# Mutating a minibinder against an HNH domain-containing protein

The target is an HNH domain-containing protein.

Target sequence: MSRYNRYMSKLQSDTDCCFFCGSPRMLEWHHIFGAANKKNSEKYGLMVRLCHNCHNEPPHGVHHNAELMRSLRRHGQIVFEETHSREEFRKIFGRNYIEAD

Starting binder sequence: MSKGAAVRLAKRLSKKKSKEDQRKIVELAKELEESGKDLEKQKEIGKELLKYMSLADAINLMKMGVLINYPDIKEAAEAMDEILEEMRKAKKQ

Modelled complex:
């Protein structure tokens, strides 16, 4: 479907389940990099499917856990860099989430 | 995160793989869920998973196991940072 070309994931091979818990229920698309980078997340597949609980519900929802959100963004950068440079990531997304390099 | 989540994800990620590979992936997921806070074992599990799946899928599976074993979110993030770095370096080889 053409809609799936805008909402595909480079982080999940199976998008019929939640990225964090594996639940197949109440799935929502989540942009790993939001706000100004929302379209870049879509373009580069830095998207994940999350069930409602893992998306918005305390205590496990990404919007309620800054550390979990940061870890997800680091995961996204690692996957992006399999096919792109660190410099490209910084230019597109504005910062670096991987400290060891 | 509830126990069994990493094993369930492992079964989904291995659905189209050979029976032999699926068994090894599921076994690694079970070892991960039972690893407690053994970070060095978790790093080894993460690197072994790379023999069977993409870096993205392996990281996803490891994250689920870490969230099971490290109920303190700051401690989980620290463990995941070390595991991710070890796996990233191994993949670059």
């Amino acid at each position: 479907m053409s809609r799936y070309n805008r909402y595909m994931s480079k982080l999940q091979s199976d998008t019929d389940c939640c990225f964090f818990c594996g639940s197949p229920r109440m799935l929502e698309w989540h942009h790993i990099f939001g706000a100004a980078n929302k379209k870049n997340s879509e373009k580069y597949g830095l998207m994940v499917r999350l069930c409602h609980n893992c998306h918005n519900e305390p205590p496990h929802g990404v919007h309620h856990n800054a550390e979990l959100m940061r870890s997800l963004r680091r995961h996204g950068q690692i996957v992006f860099e399999e096919t792109h440079s660190r410099e490209e990531f910084r230019k597109i997304f504005g910062r670096n989430y991987i400290e060891a390099d | 995160m509830s126990k069994g989540a990493a094993v369930r994800l492992a079964k989904r990620l291995s659905k189209k793989k050979s029976k032999e590979d699926q068994r090894k992936i599921v076994e690694l997921a079970k070892e991960l869920e039972e690893s407690g806070k053994d970070l060095e074992k978790q790093k080894e599990i993460g690197k072994e998973l790379l023999k069977y799946m993409s870096l993205a899928d392996a990281i996803n599976l490891m994250k689920m196991g870490v969230l099971i074993n490290y109920p303190d979110i700051k401690e989980a993030a620290e463990a995941m940072d070390e595991i991710l770095e070890e796996m990233r370096k191994a993949k670059k080889q």

All structures and effects on binding described here are computed predictions, and none is a laboratory measurement.

## Binder helices 1, 5 and 4

Q: What does the mutation R8H, in the binder's first helix, do to the starting design?

A: Predicted binding stays about the same. Neither arginine nor histidine keeps a lasting contact with the target, so the shorter, mostly neutral side chain seems to have nothing to lose or gain. The starting design remains the parent sequence, on which each variant is built until a better one replaces it.

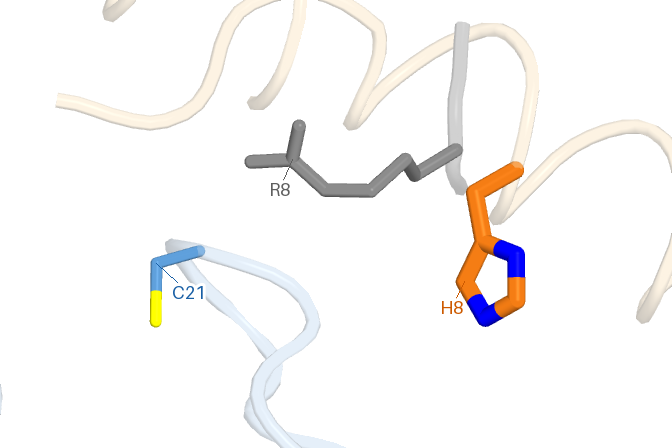
R8H near target C21, with the old side chain in gray, the new one in orange and the target in blue. In every panel, a dashed line is a polar contact in that particular model; the text counts only contacts that most of the models share.

Q: How about E85N, in binder helix 5?

A: This variant is expected to bind about as tightly as the parent sequence. The glutamate sits near target D101, another negative charge, whereas the neutral asparagine only grazes it. Any repulsion between them appears to cost little, and the mutation is not kept.

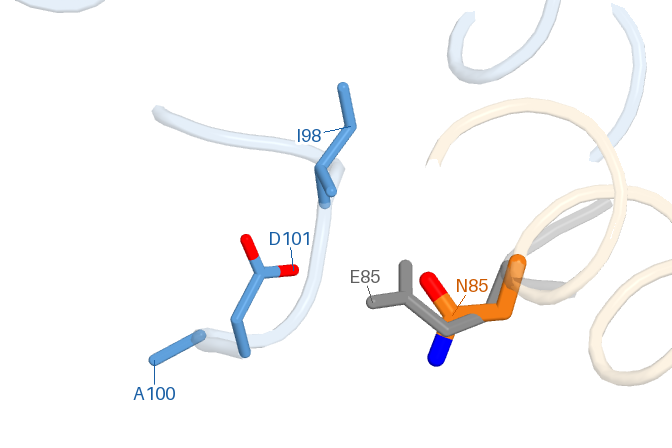
E85N beside target I98, A100 and D101.

Q: What if I59V trims one carbon from a side chain in binder helix 4?

A: Modelled binding is essentially unchanged. Valine rests against target H75 just as isoleucine does, which suggests that either branched, nonpolar side chain can serve. The binder keeps I59.

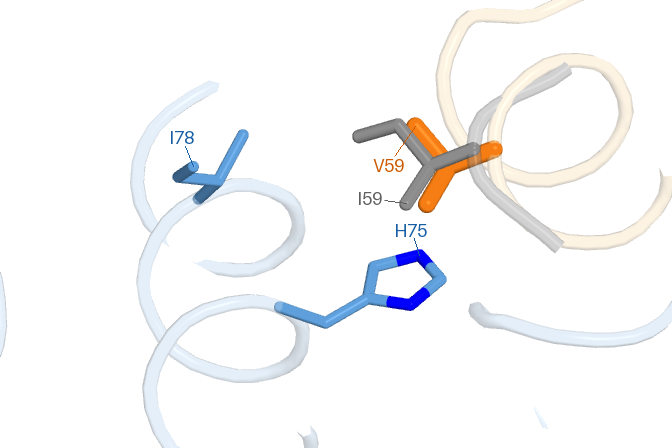
I59V with target H75 and I78.

Q: One step along that helix, what comes of N60L?

A: The variant is predicted to bind more weakly and is dropped. Asparagine lies against target F19, but with leucine the binder cannot be placed reliably, so there are no new contacts to interpret. Since the two side chains are similar in size, the loss of polarity is a possible cause.

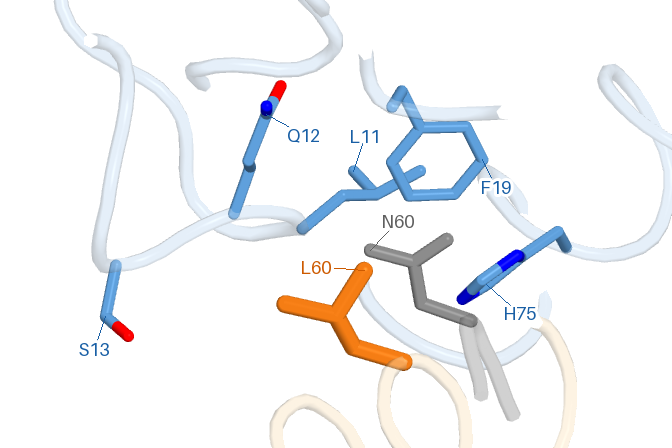
N60L among target L11, Q12, S13, F19 and H75.

Q: What happens with M64Q/A77Y, which changes binder helices 4 and 5 together?

A: The pair is computed to bind more weakly. Binder M64 leans on target C21, while glutamine only brushes target F19. At binder position 77, alanine's contact with target E67 gives way to a tyrosine against target F20, L68 and S71. The bulky ring may shift how the binder sits, but either mutation could be responsible, and neither is kept.

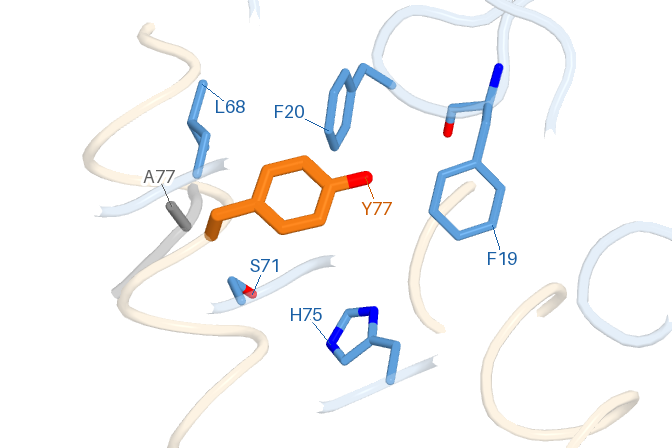
A77Y near target F20, L68 and S71, with the old binder laid onto the new pose.

Q: Does I73M, in binder helix 5, make a difference?

A: Predicted binding hardly moves. Isoleucine just reaches target N65, and the longer, more flexible methionine settles against it. Extra nonpolar contact with this polar loop residue seems to be worth little, and the parent sequence stands.

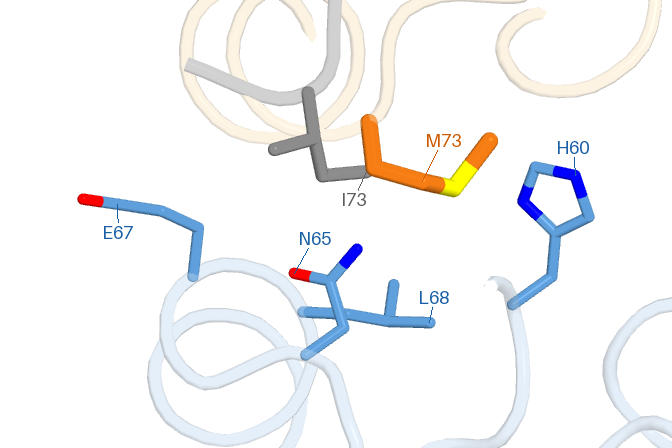
I73M with target H60, N65, E67 and L68.

## The target's F19 loop and the flanks of the site

Q: What is the effect of N60H, in binder helix 4?

A: This variant is predicted to bind more tightly, and it becomes the parent sequence. Histidine preserves asparagine's contact with target F19, adds one with target Q12, and hydrogen bonds to the backbone of that same F19. Loops often leave backbone groups available for pairing, and a compact polar ring plausibly suits this one because it can pack and hydrogen bond at once.

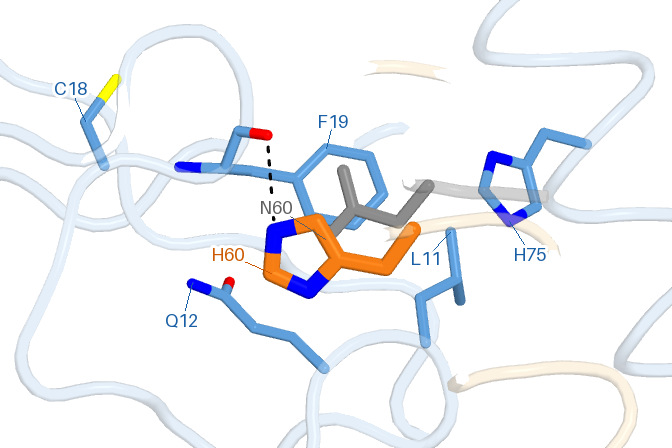
N60H among target L11, Q12, C18, F19 and H75.

Q: With that histidine in place, what does R88V do in binder helix 5?

A: Expected binding is about level with the parent sequence. Arginine touches target I78 and I98 but lies near the positive charge of target R86. Valine avoids that charge and retains only the I78 contact, while binder D81 loses a hydrogen bond to target S71. The relief and the losses may cancel, and the binder keeps R88.

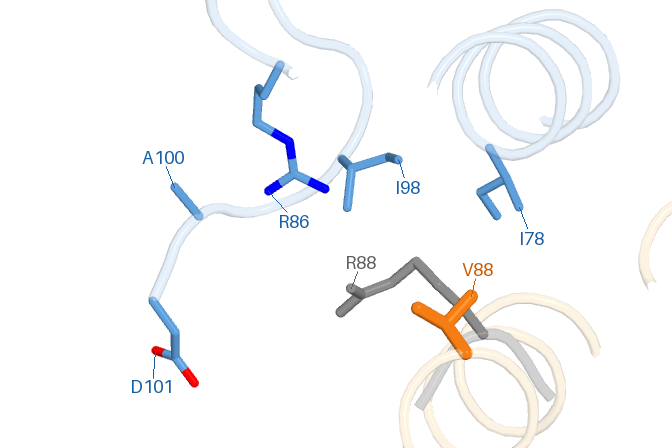
R88V with target I78, R86, I98 and D101.

Q: How does the binder respond to H60R in helix 4?

A: It is predicted to bind more weakly, so histidine stays. Arginine retains the contacts with target Q12 and F19, including the backbone hydrogen bond, and adds a salt bridge to target D14 and a bond to the backbone of target C18. These contacts do not explain the result. Pinning down a long, charged side chain and stripping away its water may cost more here than the bonds repay.

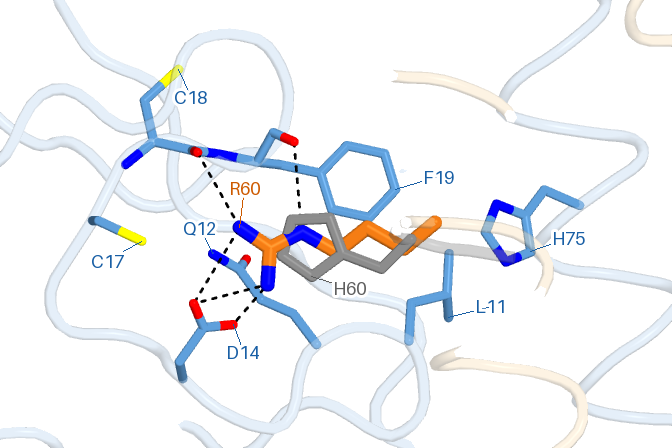
H60R facing target Q12, D14, C18 and F19.

Q: What about M64F/K91E, in binder helices 4 and 5?

A: The variant is modelled as binding more weakly and is set aside. Methionine only skims target residues C18 to G22, whereas phenylalanine presses against the stretch from F19 to G22. Binder K91 lightly touches target E82, and glutamate puts a like charge there. Binder I73 also loses contact with target N65, and binder D81 its bond to target S71. Repulsion could contribute, but the two mutations' effects cannot be separated.

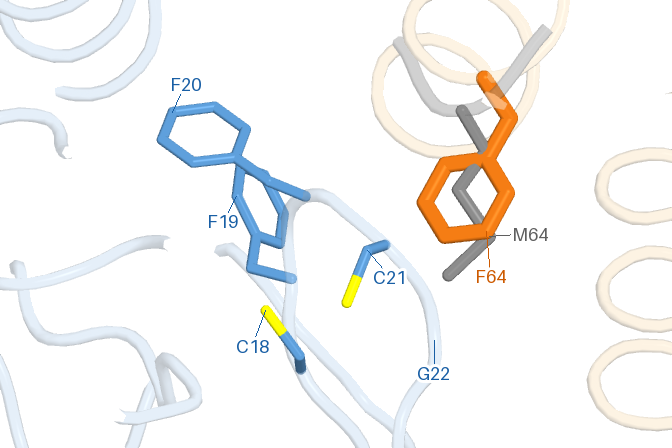
M64F alongside target C18, F19, F20, C21 and G22.

Q: Suppose I73S puts a small polar side chain in binder helix 5. What follows?

A: There is no clear change in predicted binding. Isoleucine lies against target N65 and L68; serine keeps the L68 contact and hydrogen bonds to the target's H60 and N65. The backbone of binder P71 also bonds to target H60, and binder A77 meets target L68, while binder K63 loses its packing against target H75. The exchange looks even, and the mutation is not carried forward.

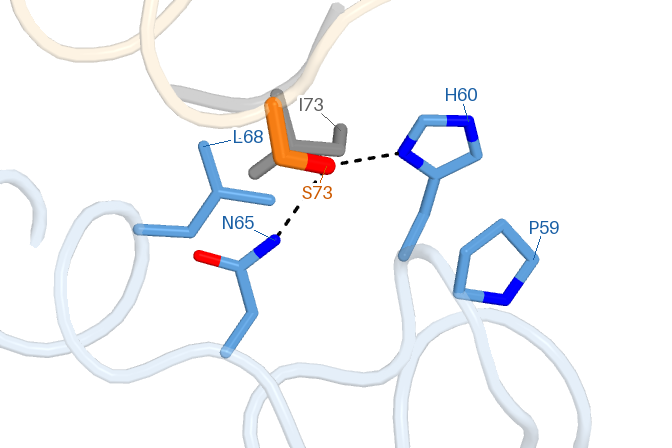
I73S with target P59, H60, N65 and L68.

Q: How does Q42L/M64R, in binder helices 3 and 4, fare?

A: It is predicted to bind more tightly, and both mutations enter the parent sequence. Binder position 42 has no persistent target contact before or after. At position 64, methionine's glancing touch gives way to an arginine that lies against target F20 and hydrogen bonds to the backbone of target C18, F19 and F20. Binder K63 gains a bond to target H75, and binder M80 a contact with target L68. The contacts point toward arginine, although this variant alone cannot assign the credit.

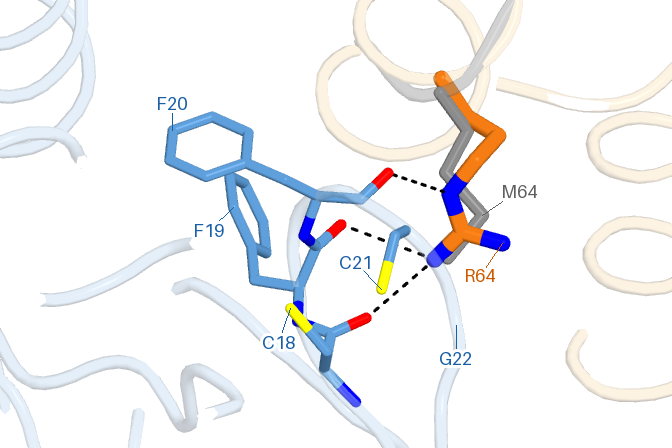
M64R beside target residues C18 through G22.

Q: What does R64L do in binder helix 4, with binder L42 left in place?

A: The variant is expected to bind more weakly, so arginine stays. Leucine touches target F20 and C21, but its side chain cannot hydrogen bond to the loop. Binder K63 loses its bond to target H75 and binder M80 its contact with target L68, while gains such as a bond from binder D57 to the target S13 backbone apparently fail to compensate. This single mutation supports the idea that the loop favors arginine's hydrogen bond donors over nonpolar contact alone.

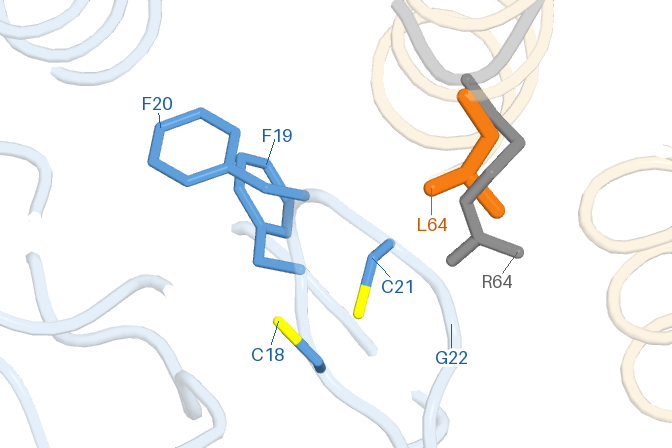
R64L with target C18, F19, F20, C21 and G22.

## The target's helical face and the binder's periphery

Q: What results from A56G/E85F, in binder helices 4 and 5?

A: This pair is predicted to bind more weakly and is not kept. Binder A56 nestles against target L11, whereas glycine makes only faint contact with target K10, L11, H75 and V79. Phenylalanine removes the like charge near target D101 but scarcely reaches the surface. Other contacts rearrange, with binder L67 leaving target F20 and binder K91 pairing with target E82. Glycine removes a methyl group and tends to loosen helices, though its share of the outcome is unknown.

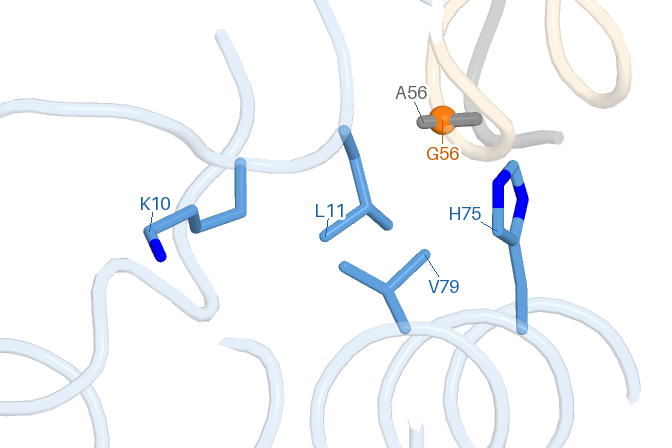
A56G among target K10, L11, H75 and V79.

Q: And I73S/D81L, both in binder helix 5?

A: The variant is computed to bind more weakly, leaving the parent sequence unchanged. Serine trades isoleucine's packing against target H60 and N65 for a hydrogen bond to N65, and still touches target L68. Binder D81 has a hydrogen bond to target S71 and a salt bridge to target R74, while leucine merely rests against R74. Since I73S alone makes little difference in an earlier parent sequence, losing the aspartate is the likelier cause.

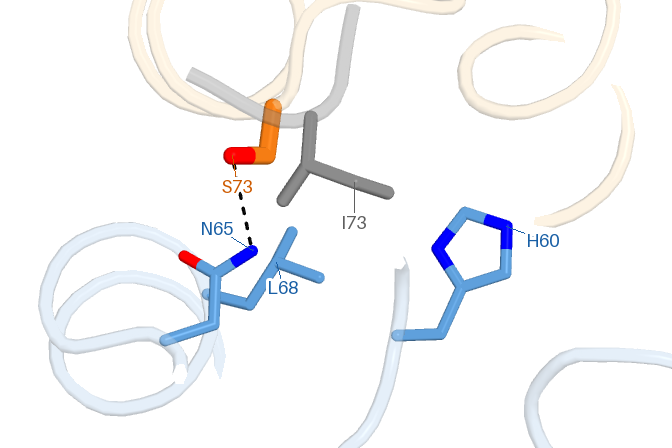
I73S near target H60, N65 and L68.

Q: Where does L55R/D81Y, in binder helices 4 and 5, lead?

A: The variant is predicted to bind far more weakly and is discarded. Binder L55 covers target I78 and E82; arginine forms a salt bridge with E82 but leaves the nonpolar I78. Tyrosine gives up aspartate's polar bonds to target S71 and R74, instead leaning on R74 and bonding to the backbone of target E99. Binder R88 also loses target I78, and binder K92 its salt bridge to target D101. Disturbing a nonpolar patch and a charge pair together may explain the size of the drop.

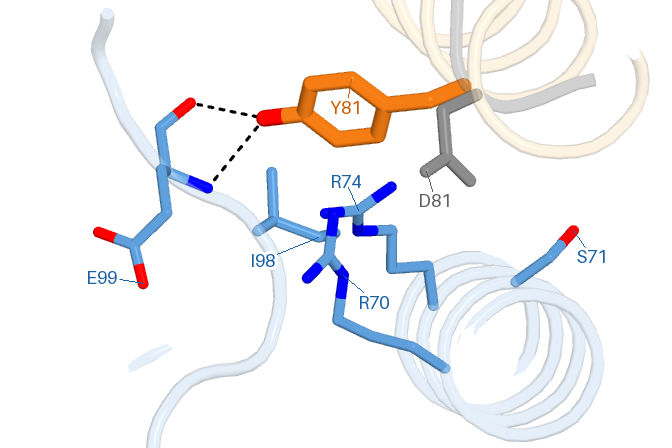
D81Y with target S71, R74, I98 and E99.

Q: What is the outcome of K16R, in a binder loop?

A: Modelled binding is much as before. Both side chains are positive, and neither holds a contact with the target. The salt bridge from binder K92 to target D101 disappears, which suggests that it matters little. The binder keeps K16.

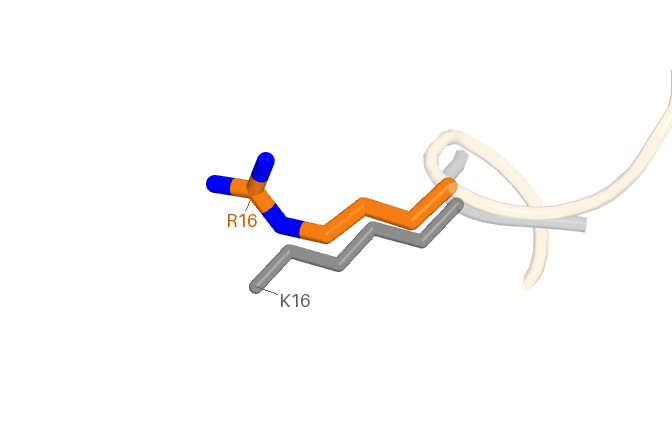
K16R, with no target residue close enough to be drawn.

Q: What does K63F do in binder helix 4?

A: The variant is predicted to bind far more tightly and becomes the parent sequence. Lysine lies against target F19 and H75 and hydrogen bonds to H75 and the target S71 backbone. Phenylalanine fits among target F19, F20, L68, S71, L72 and H75, spanning loop and helix. Binder A77 gains contact with target L68 and a bond from its backbone to target S71, while binder M80 and L84 lose target L68 and H75, respectively. This largely nonpolar pocket probably prefers an aromatic ring to a charge that is costly to bury.

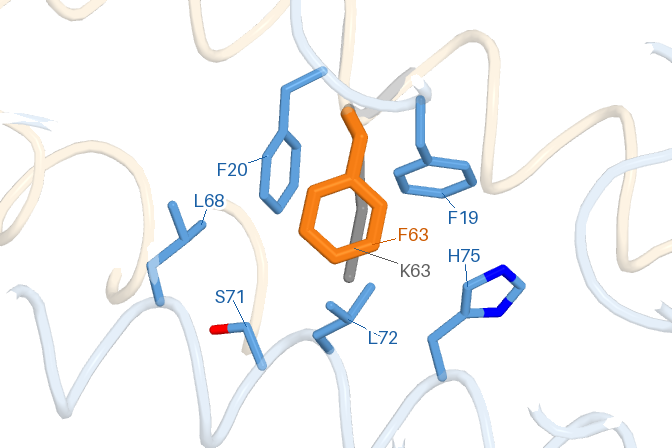
K63F surrounded by target F19, F20, L68, S71, L72 and H75.

## The whole interface

The best design carries Q42L/N60H/K63F/M64R. It has a confidently modelled interface and is predicted to bind far more tightly than the starting design.

Final binder sequence: MSKGAAVRLAKRLSKKKSKEDQRKIVELAKELEESGKDLEKLKEIGKELLKYMSLADAIHLMFRGVLINYPDIKEAAEAMDEILEEMRKAKKQ

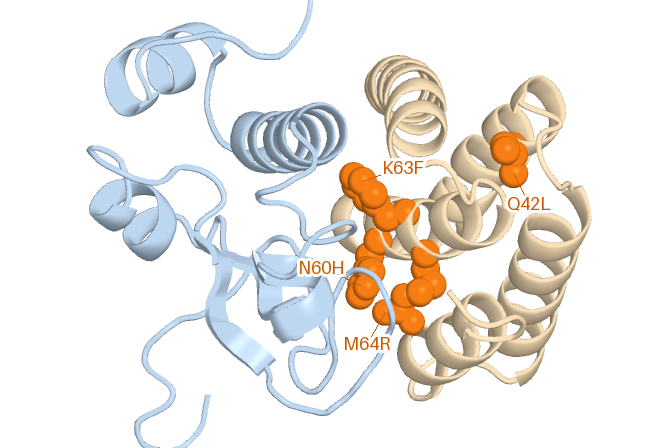
The final complex, with the target in pale blue, the binder in pale orange and the side chains that differ from the start as orange spheres.

The predictions favor a binder whose helix 4 engages both the target's F19 loop and the neighboring helix. That means an aromatic ring at binder position 63 to fill the pocket between them, with histidine at 60 and arginine at 64 to hydrogen bond to the loop's backbone.

Around this core, they favor keeping binder L55 against target I78, binder A56 against target L11, a small residue at binder position 77, and binder D81 paired with target S71 and R74, although this evidence comes from double mutations. Binder positions 8, 16, 59, 73, 85 and 88 tolerate the single mutations tried.

The choices to avoid in the binder are leucine or arginine at 60, lysine at 63 and leucine at 64. Less certainly, the predictions also discourage glycine at 56 and a negative charge at 91, beside target E82. Added contacts alone do not ensure tighter predicted binding: each side chain needs to suit the shape and polarity of the surface it meets.